A nanobody against a GTP-binding protein from Thermococci

A leucine in a loop of the target, surrounded by side chains from the nanobody's framework and CDR3, was the landmark of this site. The target was a GTP-binding protein from Thermococci. Every structure and outcome here was predicted by a model, and none was tested experimentally.

The target sequence: MKRIKLGHHYYYVVTPDDLSTRKFRGKNIVLEGVVEDKPLVEFLPMELPSWRTTFKIHGFSVEFAGSPCVGKGDTVKVYGRFVGDGIIATAIETERAIFTTEE

The starting nanobody: EVQLLESGGGEVQPGGSLRLSCAASGFTLSRATASWYRQAPGKQREWVSTIGSDGTTYYAESVKGRFTISRDNAKNTLYLQMSSLRAEDTAVYYCATVRRVVPGRFARWSTYWGQGTLVTVKP

A model of the two together, with the target as the first chain:
């Protein structure tokens, strides 16, 4: 089973079909997909960083603490913890940059 | 190097006022998002107030109407004006900011904290 390292963590390289089972729940995964709709960027003044971005790939919700430069139609790789119906992202890789929550 | 230096803490009677300052160096505070947090003994650090990059201000419910956050861009300094102080406001107050840092291809947010200034509201 293929894993790749980004920063201080390893991520299972998965397809959308892999996530239709319970096998990867709670695991660090990386999933490639196309951003489905205009991302929602929220300002949460009680948090640091104070931005939170939400979008979907392959129907899965992606939540990222920060403001990555992504838009509808972009192809991205999402690194994060799979929580069943979504991904709590630690990094979003775009064509131009990798946006991370880690220091 | 980025540094944040708080001052203005002290001892005050209930109902009193204090103004906290947070002098920033190593970056320009204008158009930055900057915040005040506080930590009372034995408690988790809690959010107090934020000023956004566009100047919009935000407050925790417990301080709304009593505290005012502001920024002086010429002095590169963040302020917290505290009024109608209560015993539960006793805490170490910290200023904080985040900066985008781009080493190579990576873009991340780095958080910077001051060392804190103690506010004691006497019973």

Numbering ran sequentially along each chain, without an antibody scheme. That leucine, Leu48, belonged to a stretch of the target from Phe43 to Trp51 that faced the binder's framework and CDRs. Nearby, CDR3 paired backbone to backbone with the target strand from Ile98 to Thr100. Each variant was made from, and compared with, the best design so far, called the parent.

1. The first variant had threonine in place of Val102 and isoleucine in place of Ala107, both in CDR3. Val102 had no steady target contact, while Ala107 touched target Phe99 and made backbone hydrogen bonds with Ile98 and Thr100. The pair was predicted to be helpful and was carried forward. Ile107 kept those contacts and also reached target Ala97, whereas Thr102 stayed uninvolved. Fuller hydrophobic packing was the likely reason, though neither substitution was tried alone.

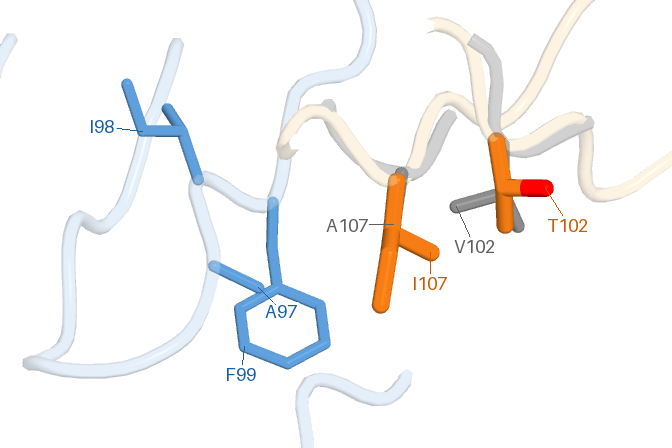
Isoleucine in place of Ala107 and threonine in place of Val102, with old side chains gray, new ones orange, and target Ala97, Ile98 and Phe99 blue. The close-ups each come from a single predicted structure, whose polar contacts are dashed; the discussion ignores those that don't recur across predictions.

2. Next came asparagine in place of Ala34, a CDR1 residue without a lasting target contact. This was predicted to stabilize the complex, and the variant became the parent. Asn34 did not engage the target either, so the contacts left the gain unexplained.

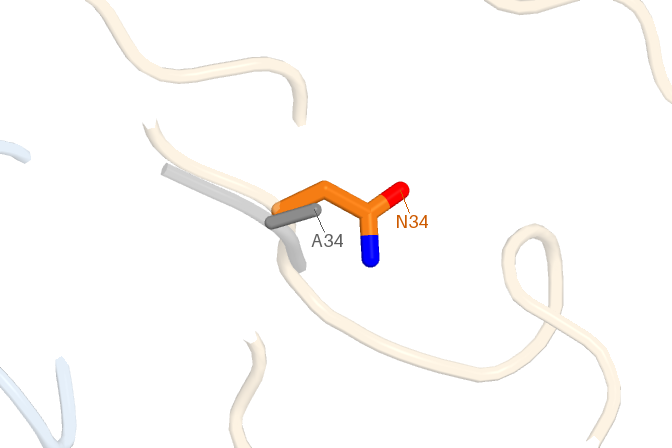
Asparagine in place of Ala34, with no target residue near enough to draw.

3. This variant put threonine in place of Tyr58 in CDR2 and methionine in place of Trp109 in CDR3. Tyr58 lay against target Phe43 and Pro45. Trp109 touched target Pro49, Phe64, Gly66, Ser67 and Phe99, and its backbone bonded to Thr100. The substitutions were predicted to be very harmful. No reliable binding arrangement emerged, perhaps because two broad aromatic surfaces had gone at once.

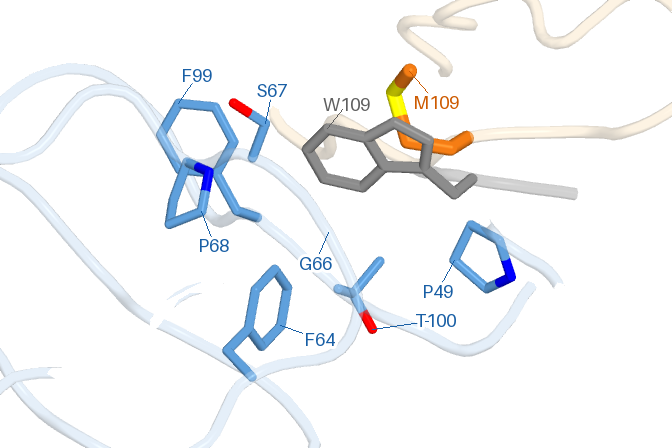
Methionine in place of Trp109, with target residues including Pro49, Phe64 and Phe99.

4. CDR3 received tyrosine in place of Phe106, which touched target Leu6 and Ile98, and valine in place of Thr111, which touched target Leu48. Together they were predicted to destabilize the complex, so the parent stayed. Both kept their partners, and binder Thr33 gained contact with target Phe43, but binder Trp109 lost its backbone bond to target Thr100. Poorer strand pairing may have been the cost.

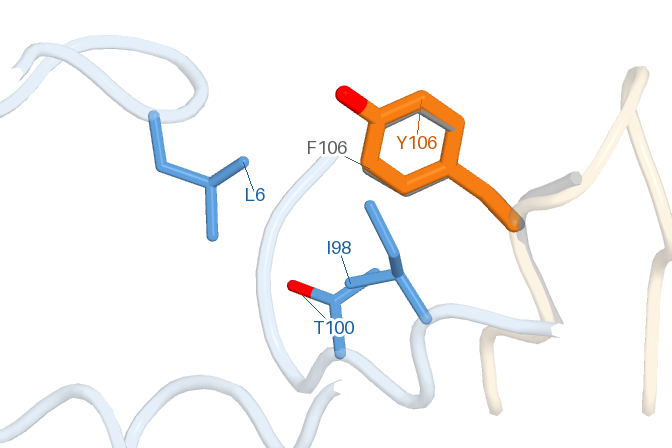
Tyrosine in place of Phe106, beside target Leu6, Ile98 and Thr100.

5. Lysine in place of Tyr58 came with isoleucine in place of Val98 in CDR3. The tyrosine covered target Phe43 and Pro45, and the valine met target Leu48 and Pro49. The prediction was severe destabilization, and the binder could not be placed with confidence. A charge facing a nonpolar patch was one plausible cause, though the larger isoleucine could have contributed.

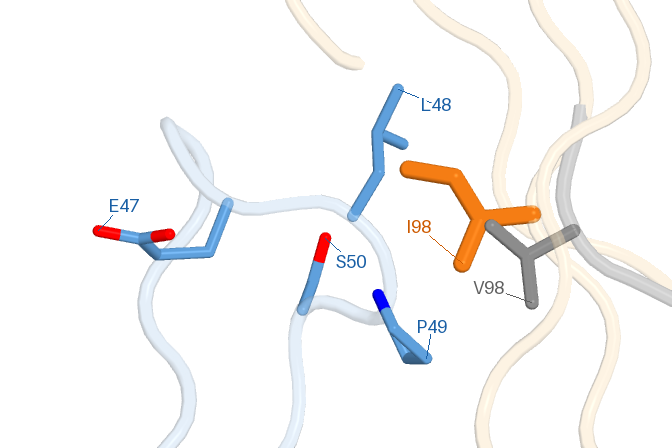
Isoleucine in place of Val98, overlaid on the parent's pose near target Leu48, Pro49 and Ser50.

6. A single substitution put proline in place of Ile107, which rested on target Ala97 and Phe99 and paired with the backbone of Ile98 and Thr100. It was predicted to be very harmful, leaving no dependable model of the complex. Proline lacks an amide hydrogen and restricts the backbone, so it probably disrupted the strand pairing.

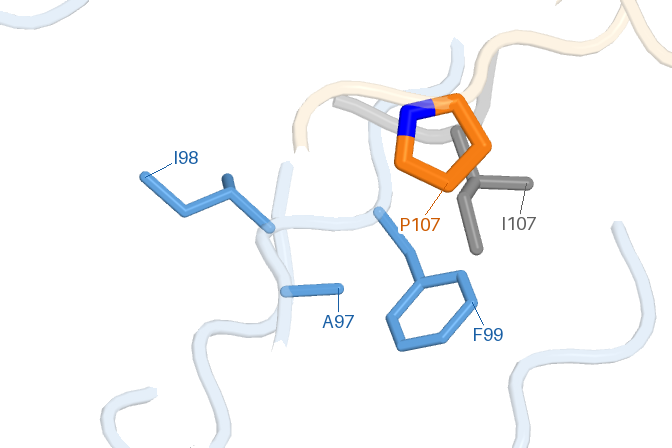
Proline in place of Ile107, with target Ala97, Ile98 and Phe99.

7. Tryptophan in place of Thr50 in CDR2 accompanied isoleucine in place of Val98. Thr50 touched target Pro45 and hydrogen-bonded to its backbone, while Val98 leaned on target Leu48 and Pro49. This combination was predicted to destabilize the complex greatly. The binder's position became uncertain. Tryptophan may have crowded Pro45, but the isoleucine's share could not be separated out.

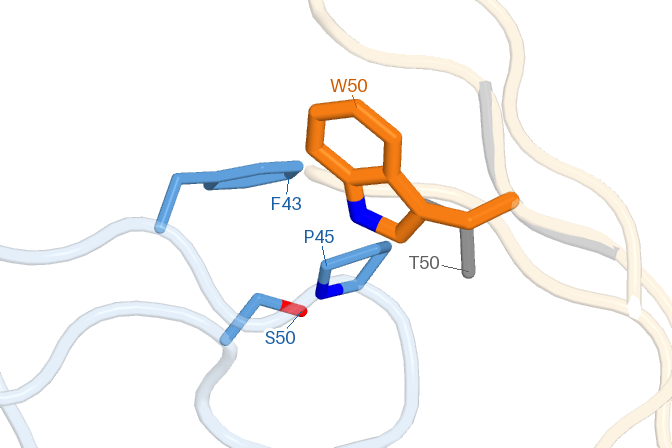
Tryptophan in place of Thr50, overlaid on the parent's pose with target Phe43, Pro45 and Ser50.

8. Here the binder had isoleucine in place of Thr33 in CDR1 and phenylalanine in place of Tyr58. Thr33 only grazed target Phe43 and Ser50, and Tyr58 sat on Phe43 and Pro45. The pair was predicted to be harmful. Phe58 retained its partners, Ile33 pressed against target Phe43, Ser50 and Trp51, and binder Phe106 reached target Thr100. However, binder Trp109 lost its backbone bond to Thr100, suggesting that the added packing came with a shift in CDR3.

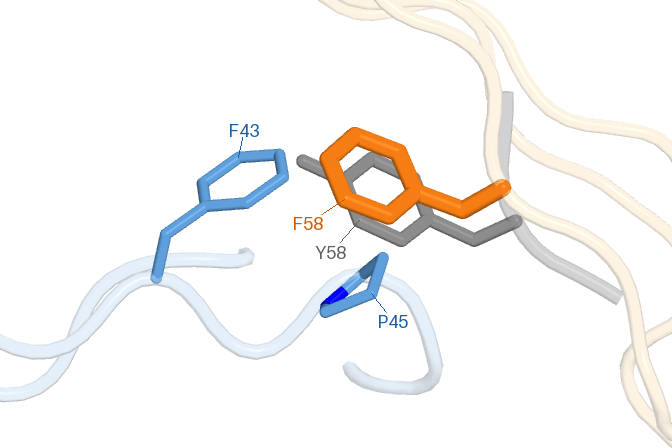
Phenylalanine in place of Tyr58, beside target Phe43 and Pro45.

9. Both substitutions fell in CDR2: valine in place of Thr50, which hydrogen-bonded to target Pro45, and arginine in place of Tyr58, which covered target Phe43 and Pro45. They were predicted to do great harm, and no convincing pose remained. Losing threonine's hydroxyl, bringing charge to a hydrophobic surface, or both could have been responsible.

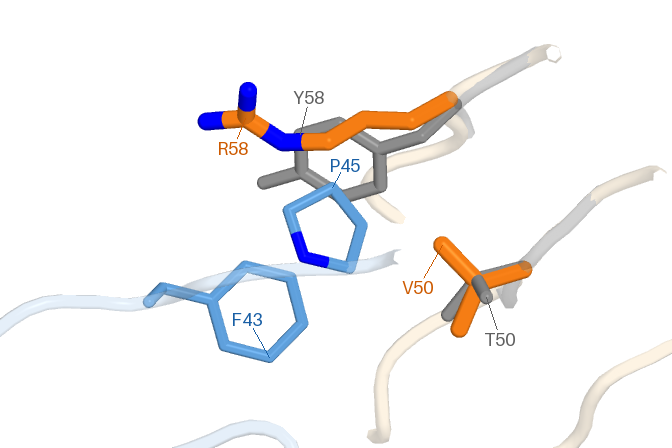
Valine in place of Thr50 and arginine in place of Tyr58, overlaid on the parent's pose by target Phe43 and Pro45.

10. Isoleucine in place of Tyr58 was paired with tryptophan in place of Val98. The former position faced target Phe43 and Pro45, the latter Leu48 and Pro49. The complex was predicted to be far less stable, with no trustworthy geometry to inspect. Tryptophan may have been too bulky for the target loop, and isoleucine may have fitted less well than a flat ring.

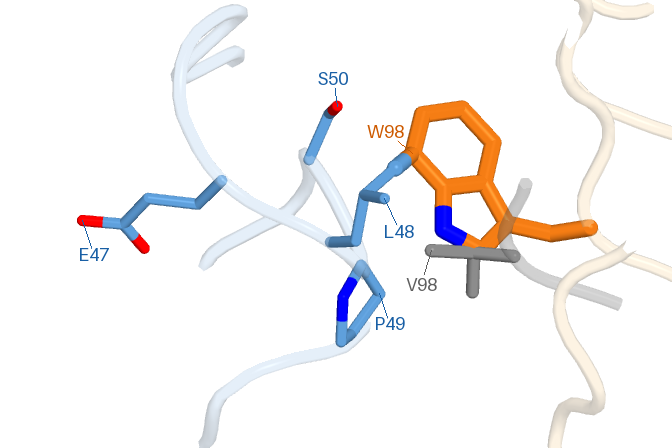
Tryptophan in place of Val98, with target Glu47 through Ser50.

11. This variant had serine in place of Thr33, which brushed target Phe43 and Ser50, and threonine in place of Ile107, whose side chain met target Ala97 and Phe99. It was predicted to be strongly destabilizing. Ser33 touched Phe43, and Thr107 kept its backbone bonds and Phe99 but lost Ala97. Binder Trp109 also withdrew from target Phe64, Ser67 and Phe99. Thinner hydrophobic packing along CDR3 seemed the likeliest explanation.

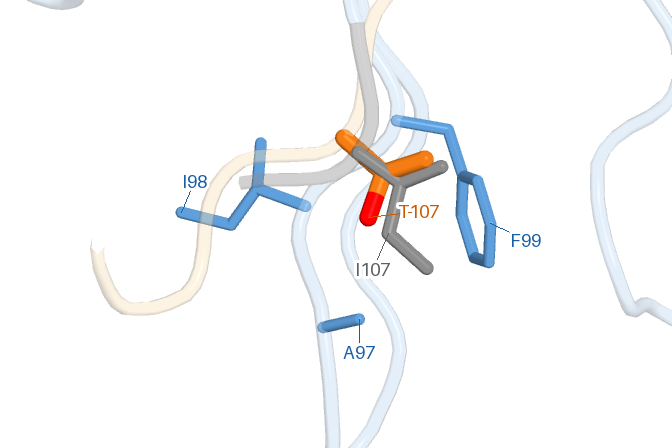
Threonine in place of Ile107, alongside target Ala97, Ile98 and Phe99.

12. CDR3 then took glutamine in place of Val98, which touched target Leu48 and Pro49, and glutamate in place of Pro103, which had no steady partner. These substitutions were predicted to stabilize the complex and entered the parent. Gln98 preserved the packing and hydrogen-bonded to both the backbone and side chain of target Ser50, while the binder's new glutamate made no lasting contact. Binder Thr33 settled against target Phe43, and binder Trp109 exchanged target Phe64, Gly66 and Ser67 for Trp51. The bonds to Ser50 offered a likely reason, although glutamine was never introduced alone.

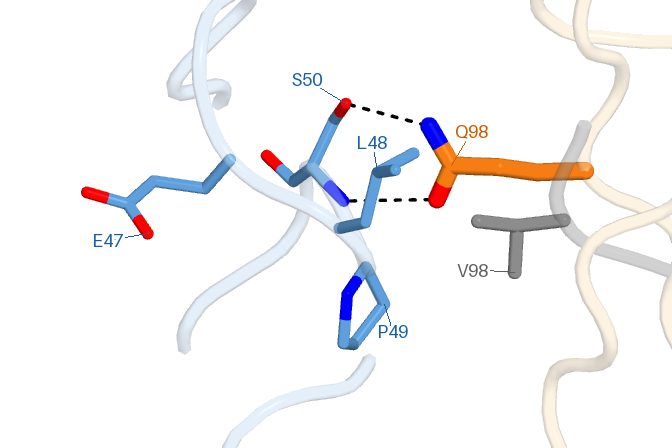
Glutamine in place of Val98, with target Glu47 through Ser50.

13. Arginine in place of Thr33, which now touched target Phe43, came with lysine in place of Arg105 in CDR3. Arg105 formed a salt bridge with target Glu93, bonded to the backbones of Thr94 and Ile98, and lay against Ile98. The predicted effect was very harmful. Arg33 met target Trp51 instead of Phe43, and Lys105 kept only the backbone bond to Ile98. Positive charge alone apparently could not reproduce arginine's network, though either substitution could have hurt.

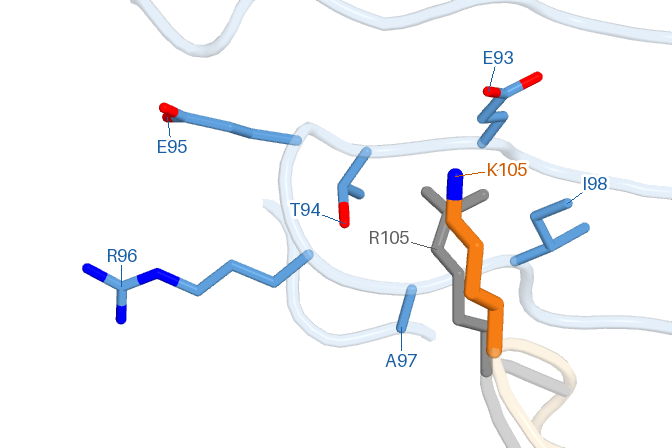
Lysine in place of Arg105, with target Glu93 through Ile98.

14. Phenylalanine in place of Tyr58, over target Phe43 and Pro45, was now tried by itself. It was predicted to be harmless but no real gain, and the parent was retained. Both contacts survived, implying that the ring mattered more than its hydroxyl. This also pointed to Ile33 as the problem in variant 8, although the parent had since changed.

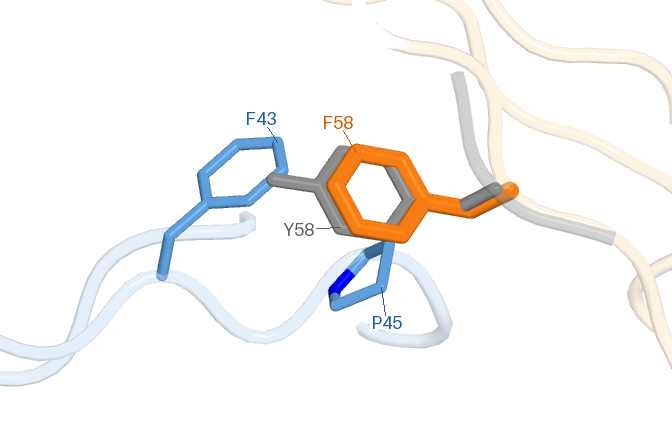
Phenylalanine in place of Tyr58, with target Phe43 and Pro45.

15. Neighbouring CDR3 positions received tyrosine in place of Ile107 and asparagine in place of Arg108. The isoleucine rested on target Ala97 and Phe99, and the arginine on target Thr100 and Glu103. The pair was predicted to be harmful. Tyr107 kept the old contacts, while Asn108 hydrogen-bonded to Thr100 but lost Glu103. Binder Trp109 moved from target Pro49 to Gly66 and Ser67. The new bond may not have repaid the loss of arginine's long, positive side chain.

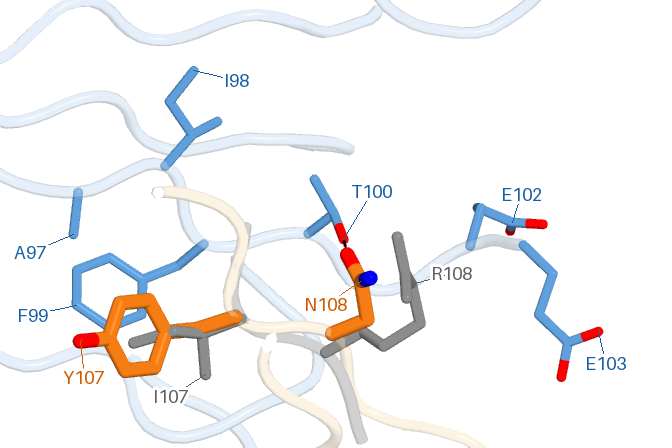
Tyrosine in place of Ile107 and asparagine in place of Arg108, with target residues including Ala97, Phe99, Thr100 and Glu103.

16. Asparagine in place of Ser35, a CDR1 residue that skimmed target Pro45, joined threonine in place of Arg108, which touched target Thr100 and Glu103. They were predicted to destabilize the complex. Asn35 made only glancing contacts. Thr108 bonded to Thr100 and touched target Glu102, which also gained a bond from the backbone of binder Thr111. These gains did not explain the decline, but removing a positive charge near the target's acidic end might have mattered.

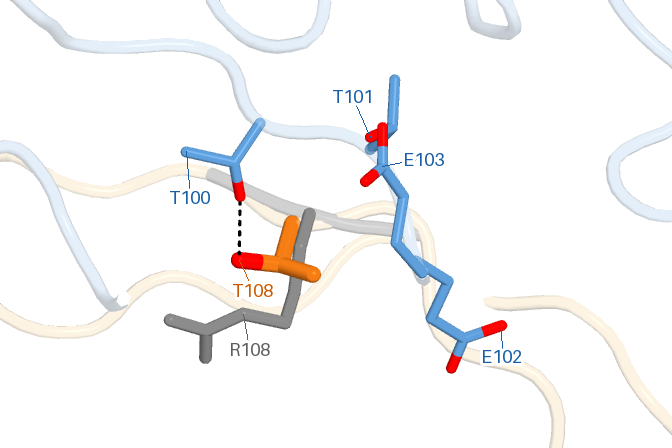
Threonine in place of Arg108, with target Thr100 through Glu103.

17. Proline in place of Tyr58 was combined with glutamine in place of Arg105. Tyr58 covered target Phe43 and Pro45, and Arg105 engaged target Glu93, Thr94 and Ile98. The change was predicted to be harmful. Pro58 still touched both partners, but Gln105 retained only the backbone bond to Ile98. Binder Thr33 lost Phe43, while binder Trp109 gained target Gly66, Ser67 and Phe99. The missing salt bridge plausibly contributed, although proline's effect was not isolated.

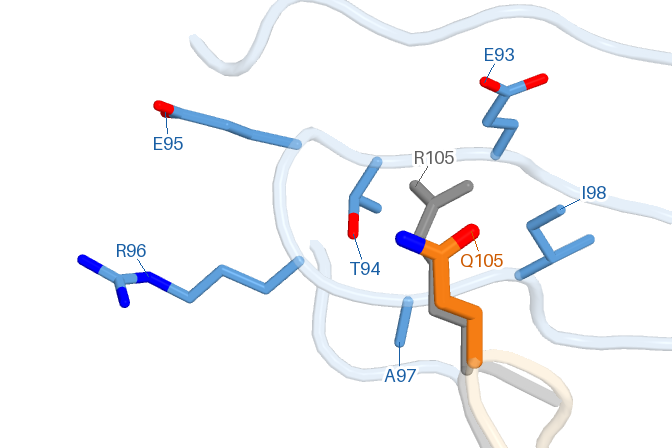
Glutamine in place of Arg105, with target Glu93 through Ile98.

18. Tyrosine in place of Ser110 enlarged a CDR3 residue that scarcely reached target Glu103. It was predicted to be neutral and was not kept. Tyr110 lay against that glutamate, and binder Trp109 gained target Gly66 and Ser67. Extra contact at the end of the target chain apparently added little.

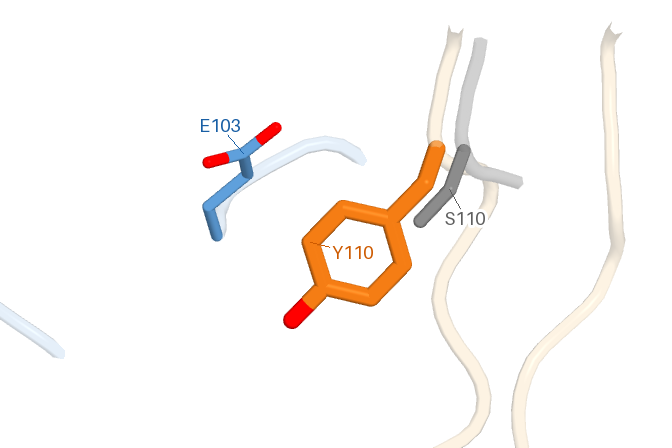
Tyrosine in place of Ser110, beside target Glu103.

19. This variant carried leucine in place of Gln98 and valine in place of Ile107. Gln98 touched target Leu48 and Pro49 and bonded to Ser50, while Ile107 covered target Ala97 and Phe99. Destabilization was predicted, and the parent stood. Leu98 touched all three loop residues without the hydrogen bonds, Val107 no longer reached Ala97, and binder Trp109 lost Pro49. Both the polar and the packing losses probably counted.

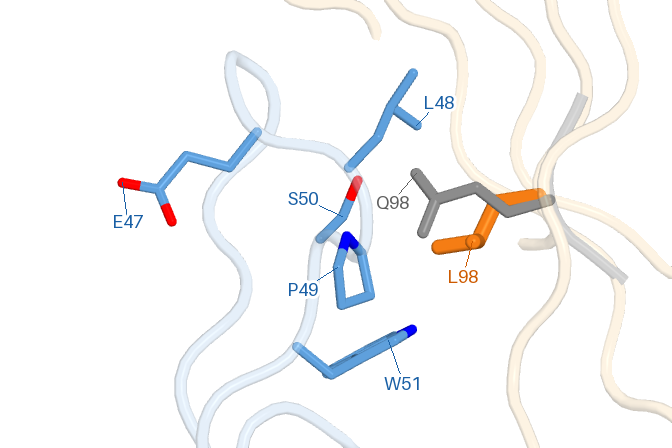
Leucine in place of Gln98, with target Glu47 through Trp51.

The best design was therefore variant 12, which differed from the start by Asn34, Gln98, Thr102, Glu103 and Ile107. It was predicted to form a far more favorable complex than the starting nanobody, and its interface was modelled with confidence.

Its sequence: EVQLLESGGGEVQPGGSLRLSCAASGFTLSRATNSWYRQAPGKQREWVSTIGSDGTTYYAESVKGRFTISRDNAKNTLYLQMSSLRAEDTAVYYCATQRRVTEGRFIRWSTYWGQGTLVTVKP

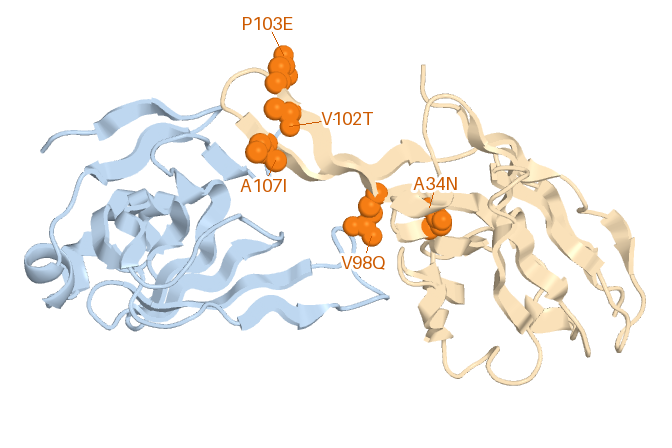
The whole final complex, with the target pale blue, the binder pale orange, and side chains that differ from the start as orange spheres.

So what did this target want from a binder? Along its Ile98 to Thr100 strand, the predictions favored intact backbone pairing with CDR3, supported by isoleucine at binder position 107 and phenylalanine at 106. They favored arginines at 105 and 108, facing target Glu93 and Glu103 respectively.

Around the target's Leu48 loop, they favored glutamine at binder position 98, which could pack while hydrogen-bonding to target Ser50, along with threonines at 33 and 50, tyrosine or phenylalanine at 58, and tryptophan at 109. Binder Tyr37, Trp47 and Trp113 also lined this loop but were never varied. Asparagine was preferred at 34 without an evident interface reason.

Since most substitutions came in pairs, the clearest warning was against proline at 107. More tentatively, the predictions argued against charge at 58, bulky residues at 33 and 50, tryptophan at 98, and smaller or polar side chains at 107.